Q: The target is a C_GCAxxG_C_C family protein, with the sequence MSDTTSKRVEEALNKHAKGYNCAQSVSCAFCDKTGIEEETMFRFTEGMGLGMGGMEGTCGAISAAAVLSGLKNSSARLDKPDSKRSSHEASKKCLSEFKEQNKSVICKDLKGIETGTVLRSCNDCIADAVRIIDHELFGEE

The starting nanobody, numbered sequentially like the target, is DVQLVESGGGLVQPGGSLRLSCAASESDLSIFEIAWYRQGPGEQRELVAVILNTGTPKRADSVKGRFTISRDNAKNMVYLLMSNLRPEDTAVYYCNRLSNGPWGQGTQVTVSS

The predicted pose of the binder on its target:
Amino acid sequence: MSDTTSKRVEEALNKHAKGYNCAQSVSCAFCDKTGIEEETMFRFTEGMGLGMGGMEGTCGAISAAAVLSGLKNSSARLDKPDSKRSSHEASKKCLSEFKEQNKSVICKDLKGIETGTVLRSCNDCIADAVRIIDHELFGEE
Amino acid sequence: DVQLVESGGGLVQPGGSLRLSCAASESDLSIFEIAWYRQGPGEQRELVAVILNTGTPKRADSVKGRFTISRDNAKNMVYLLMSNLRPEDTAVYYCNRLSNGPWGQGTQVTVSS
Repeated sequence: MSDTTSKRVEEALNKHAKGYNCAQSVSCAFCDKTGIEEETMFRFTEGMGLGMGGMEGTCGAISAAAVLSGLKNSSARLDKPDSKRSSHEASKKCLSEFKEQNKSVICKDLKGIETGTVLRSCNDCIADAVRIIDHELFGEE
Repeated sequence: DVQLVESGGGLVQPGGSLRLSCAASESDLSIFEIAWYRQGPGEQRELVAVILNTGTPKRADSVKGRFTISRDNAKNMVYLLMSNLRPEDTAVYYCNRLSNGPWGQGTQVTVSS
């Protein structure tokens, strides 16, 4: 893991400690790669945290990969969309790596809300997501 | 970064009740999801209940119907009301952010006749 990736993990975790949710923490840590202002990214991703609000949905930390995949890969051709495959492939690769590492991508499963068994903490999910996104989307080693 | 202190444990008979308290001195708990965990002798720590910042409670299957998690934002407190206690509920109980922050000393609950 590069020094750049380690610093980005630290930035995301610091945001989470301040009260950002996991989706905001990961997404906002990548604002320099997207050109999106942090306030805008913060608002855009707020509903994605906590498994889309109620723990039943996808982990917000890795859901940030889907947002970032589009921001990186989309051609933004509104009259003739032609980049969905590229964005889907990037998003799928990130999600699949997260799932293989952590056994689930669903918030309630990761936190063990029904079973009592924690698969991965929120902070660990954030760190994992930053590492996967940096490597897969932005070429960091 | 959020230091929490547990209290309210003790020795109770099977079928009894206890209320555990989770306090923070310098952090506003109302913006966080707060969870109770427990660790029995020789066991791994397990999640018992969580209360979302919206006030929505969720409980693990093993304690559903017996434990109630609540929050009092005016007092900056989170509570775990344990009812119909069983010997298998014996453990050290901890509260923490759902994000796995620093662990406190916990509070011992012992259910024995």

A: Every structure and outcome here is a prediction, and none rests on measurement.

Q: What does K58F do? The binder's K58, in CDR2, hydrogen-bonds to the backbone of target G54 and packs against M55 and I113.

A: It ranks lower than the parent, the best design so far, which for now is the starting one. F58 keeps both packing contacts but has no hydrogen-bond donor on its side chain, so losing the bond to G54 is the likely cost.

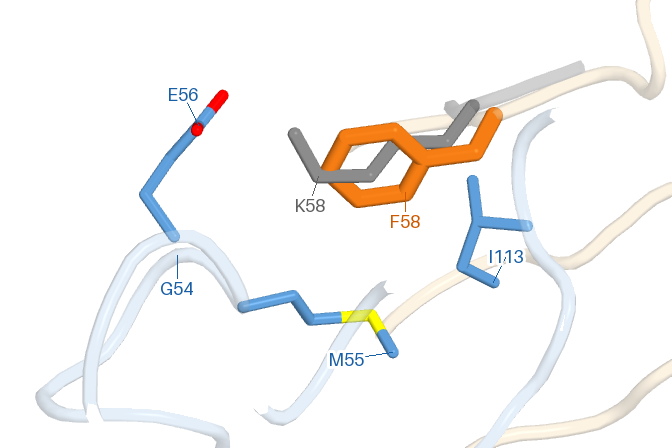
K58F near target G54, M55, E56 and I113, with the old side chain gray, the new one orange and target residues blue, as in all close-ups. Dashes in these pictures mark polar contacts in a single prediction; the text goes by what most predictions agree on, which may be fewer bonds.

Q: And L98I in CDR3, where the leucine rests against target M55 and K111?

A: A predicted loss. I98 touches the same residues, so the contacts don't explain it. Branching closer to the backbone may fit the loop less well.

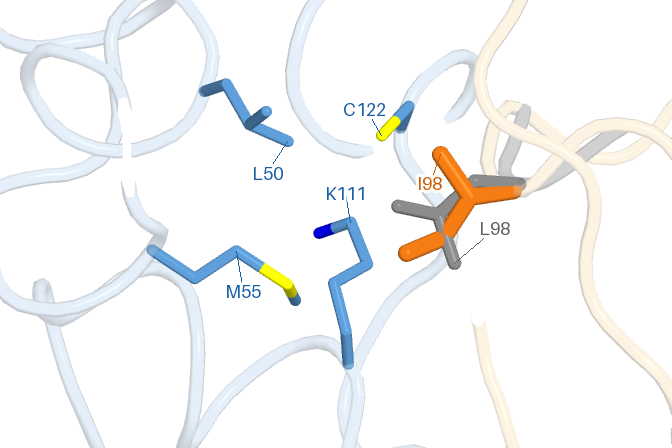
L98I with target L50, M55, K111 and C122.

Q: Suppose L98I comes with L52V, shortening a CDR2 leucine that lies against target L50?

A: The mutant scores far below the parent, with no reliable placement on the target. Since L98I alone costs less, L52V seems to add harm, perhaps by falling short of target L50.

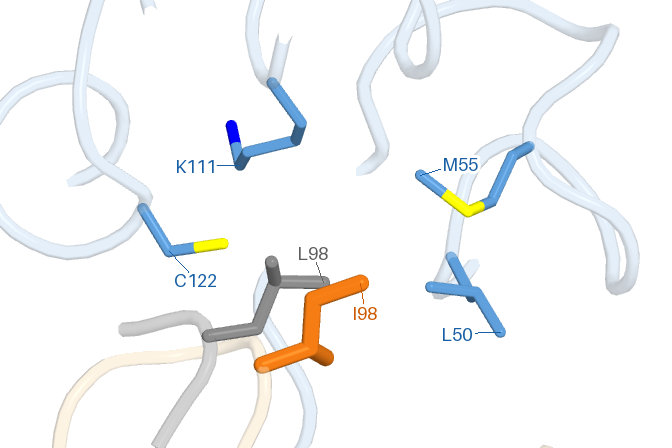
The L98I site with target L50, M55, K111 and C122.

Q: F32, in CDR1, only grazes target G19. What about F32D?

A: Predicted binding is weaker. D32 makes no lasting contact, and binder R97 loses its hydrogen bond to the backbone of target H16. Binder L52 gains packing on target G54 and binder K58 a salt bridge to target E56, evidently too little to compensate. The ring may help position its neighbours.

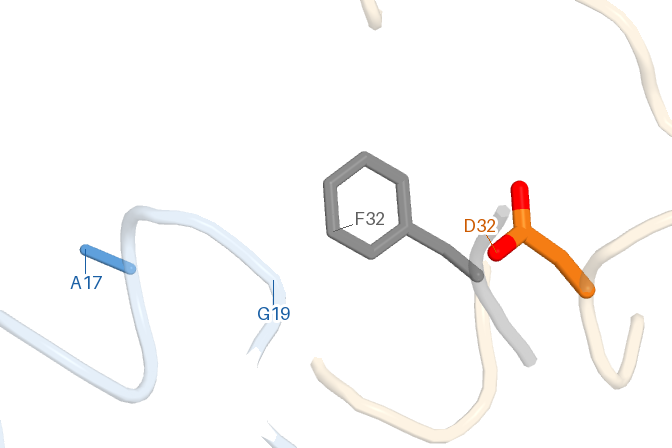
F32D beside target A17 and G19.

Q: How do R97S and N100L fare together? In CDR3, R97 bonds to the backbone of target H16, and N100 packs against target S121.

A: They bring a large predicted loss, and the binding mode becomes uncertain. Serine probably cannot reach H16, and leucine puts a greasy group beside a polar serine, but the two effects cannot be separated.

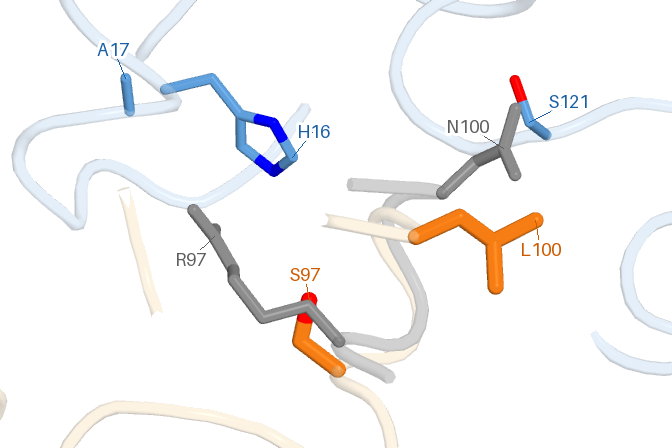
R97S and N100L with target H16, A17 and S121.

Q: What if L52R replaces the leucine that meets target L50?

A: It ranks far lower, with no dependable pose. A long, charged side chain probably suits this nonpolar contact poorly.

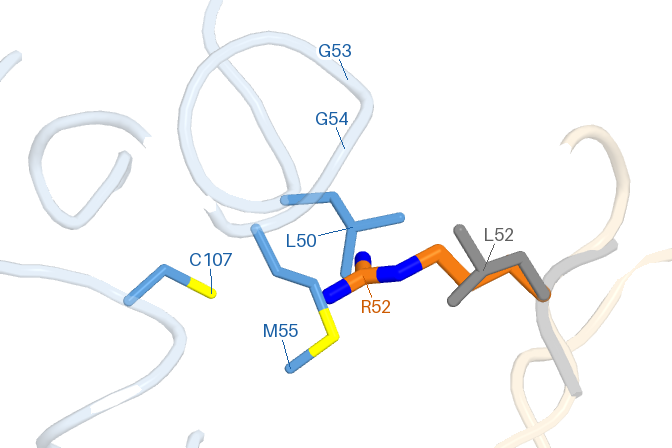
L52R laid onto the parent's pose, with target L50, G53, G54, M55 and C107.

Q: What about S99P with N100Q? S99 has a backbone hydrogen bond to target N123, and N100 sits against target S121.

A: The pair comes out far behind in the prediction and has no convincing placement. Proline removes the backbone NH and restricts the loop, which could disrupt that bond, though the longer glutamine may contribute.

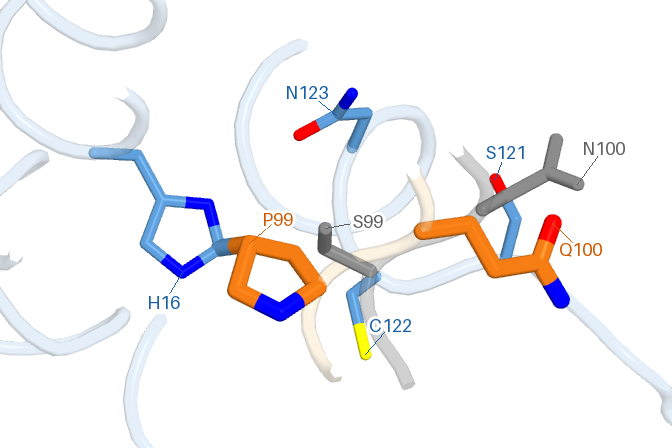
S99P and N100Q with target H16, S121, C122 and N123.

Q: R97K keeps the charge on the residue that bonds to target H16. How does it do?

A: It scores below the parent. K97 holds no steady contact, although binder K58 gains a salt bridge to target E56. Arginine's reach and multiple donors seem to matter beyond its charge.

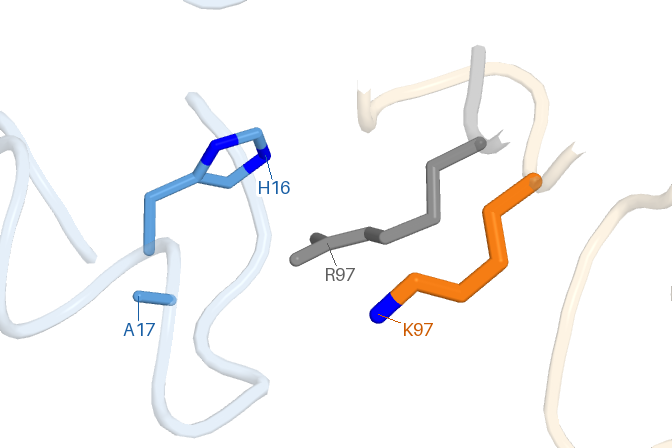
R97K near target H16 and A17.

Q: And R59K with N100F? R59, in CDR2, brushes target I113, while N100 packs against target S121.

A: This mutant ranks lower. K59 still brushes I113, whereas F100 gives up S121 and only skims target N123. The lost packing is a plausible cause, but neither substitution is tested alone.

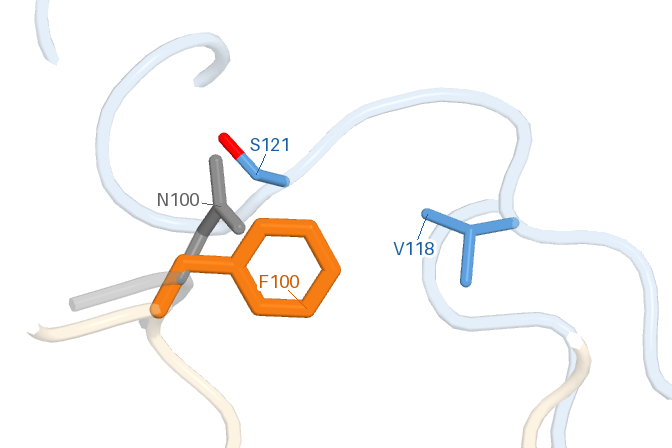
N100F with target V118 and S121.

Q: E33, in CDR1, packs against target L50. What does E33L do?

A: Predicted binding is much weaker, and no pose can be trusted. Pairing leucine with leucine looks reasonable, so the packing contact alone doesn't explain this.

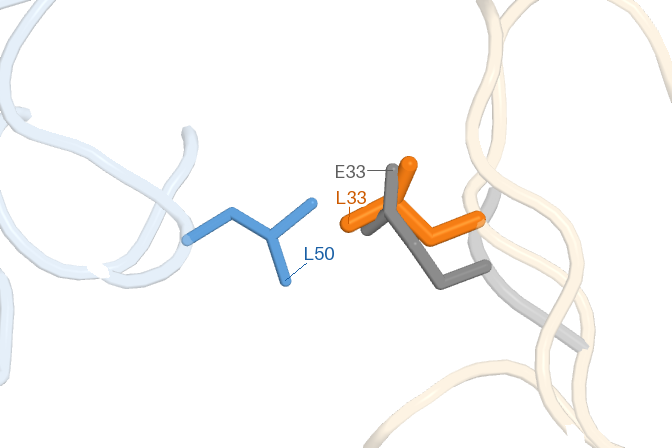
E33L beside target L50.

Q: And E33M, an unbranched side chain at that same contact with target L50?

A: Another large predicted loss, again without a reliable pose. Two nonpolar replacements now fare alike, suggesting that glutamate's carboxylate contributes something beyond packing.

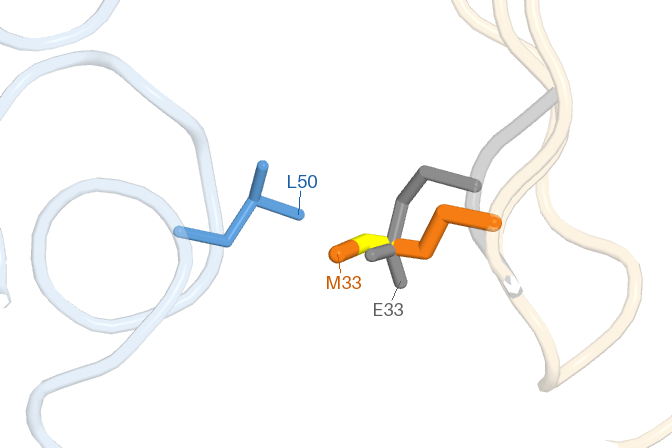
E33M beside target L50.

Q: What happens with R59G and S99T? R59 lightly touches target I113, and S99 has its backbone bond to target N123.

A: This is a predicted gain, and the mutant becomes the parent. G59 still brushes I113, and T99 packs against N123 in place of the hydrogen bond. Binder L98 gains packing and a backbone-to-backbone hydrogen bond with target C122. Threonine may settle CDR3 closer to the target, but neither substitution can take the credit alone.

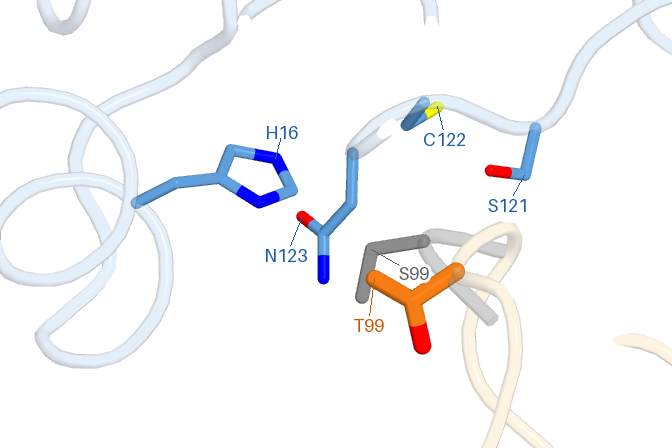
S99T with target H16, S121, C122 and N123.

Q: On this new parent, what does I31N do? I31, in CDR1, just reaches target G19.

A: It comes out behind in the prediction. N31 has no stable contact, and binder L98 loses its packing against target K111. The isoleucine may support the loops indirectly.

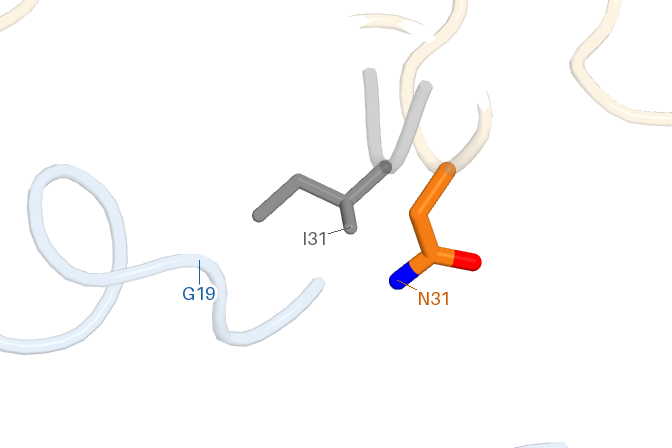
I31N near target G19.

Q: L98 now packs against target K111 and C122 and bonds to the C122 backbone. What about L98E?

A: It scores far below the parent. E98 only grazes target H16 and C122, binder R97 loses its bond to H16, and binder T99 leaves target N123. Binder E46 gains packing on target G116, but CDR3 seems to lose a nonpolar anchor. No salt bridge to K111 appears.

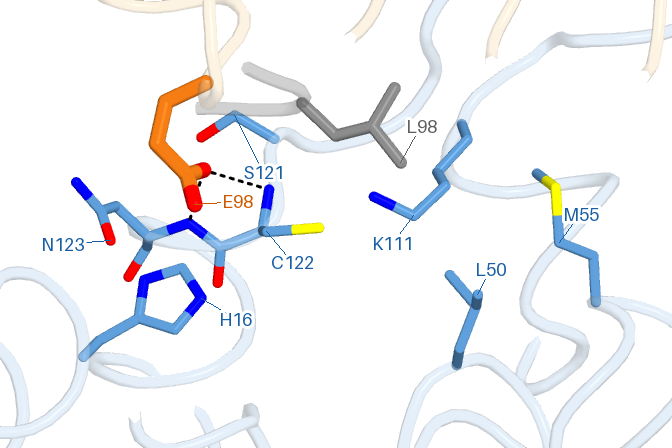
L98E with target H16, L50, M55, K111, S121, C122 and N123.

Q: And the opposite charge, L98R, at that contact with target K111 and C122?

A: It too ranks far lower, with no credible pose. With either charge costly and isoleucine also behind earlier, the site appears to favor both leucine's shape and its hydrophobicity.

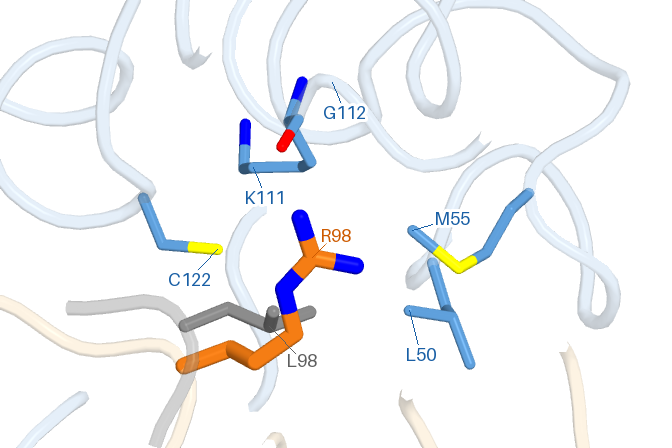
L98R laid onto the parent's pose, with target L50, M55, K111, G112 and C122.

Q: How about E33N with G59A? E33 lies against target L50, and G59 brushes target I113.

A: Together they give a large predicted loss. Both positions keep those contacts, while binder L98 loses target K111 and binder E46 gains target G116. Earlier results at position 33 point toward E33N, though this pair cannot establish that.

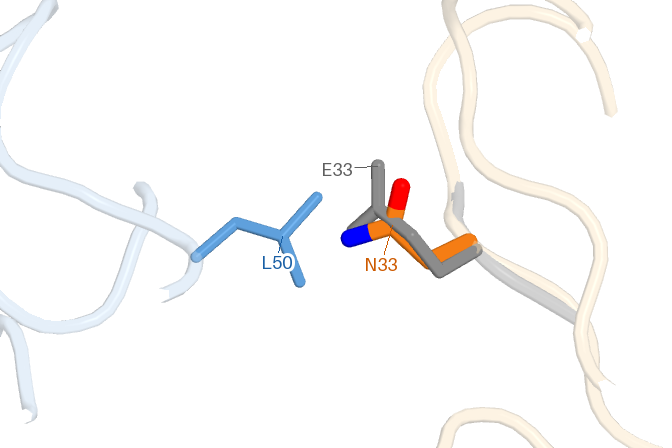
E33N beside target L50.

Q: What does G59A do alone, at that light contact with target I113?

A: Predicted binding is stronger, so G59A joins S99T in the parent. The contacts are unchanged and offer no explanation; alanine may steady a backbone that glycine leaves flexible. This also points to E33N as the source of the previous loss, so polarity alone seems insufficient at position 33.

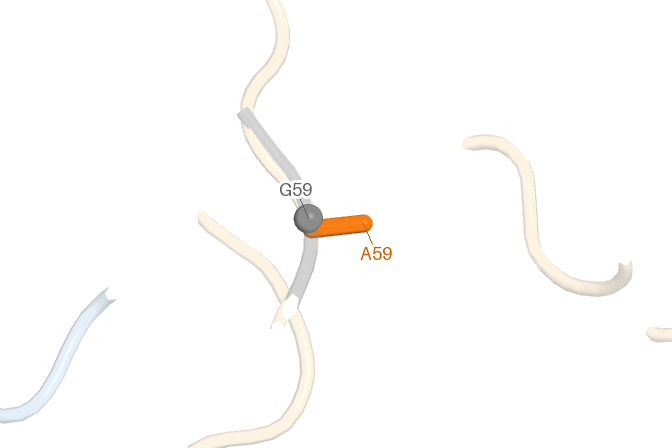
G59A, with no target residue close enough to be drawn.

Q: L52 now packs against target L50 and M55. What about L52P?

A: It scores far below the parent, and its placement is unresolved. Proline probably shortens the nonpolar contact and may distort CDR2.

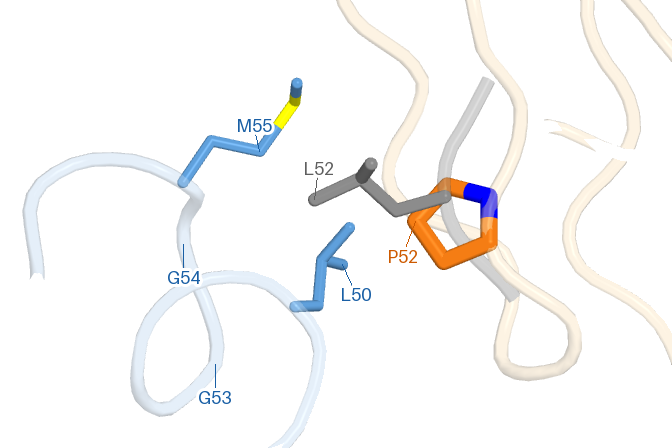
L52P with target L50, G53, G54 and M55.

Q: Which design is best overall?

A: The G59A mutant, which differs from the start by R59A and S99T. It ranks far higher than the starting design, though its predicted interface is only moderately confident.

Its sequence is DVQLVESGGGLVQPGGSLRLSCAASESDLSIFEIAWYRQGPGEQRELVAVILNTGTPKAADSVKGRFTISRDNAKNMVYLLMSNLRPEDTAVYYCNRLTNGPWGQGTQVTVSS

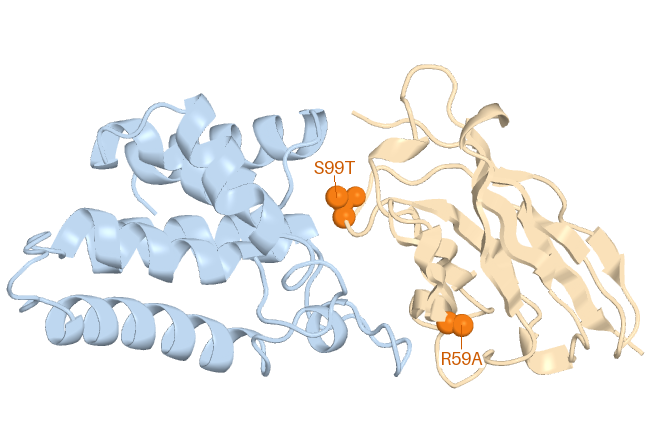
The whole final complex, with the target pale blue, the binder pale orange and side chains that differ from the start as orange spheres.

Q: What does this target want from a binder?

A: The predictions favor nonpolar packing bordered by hydrogen bonds to the target's backbone. Binder L52 covers target L50 and M55, and binder L98 meets target K111 and C122; leucine does best at both. Binder E33 is preferred beside target L50, K58 against target M55 and I113, and R97 for its bond to target H16. The hydrophobic binder residues I31 and F32 are favored near target G19.

Binder L47 and V50 also pack against target I113, and the backbones of binder L47 and D61 bond to target G116 and E114 respectively, though these positions go untested. The best design has a small alanine at 59 and threonine at 99, against target N123. It keeps N100, whose replacements rank lower but are only tried in pairs.

The predictions disfavor charge at 98, arginine or proline at 52, a ring at 58, lysine at 97, the polar replacements tried at 31 and 32, and exchanging E33 for a neutral side chain, even where a hydrophobic one looks like a natural match.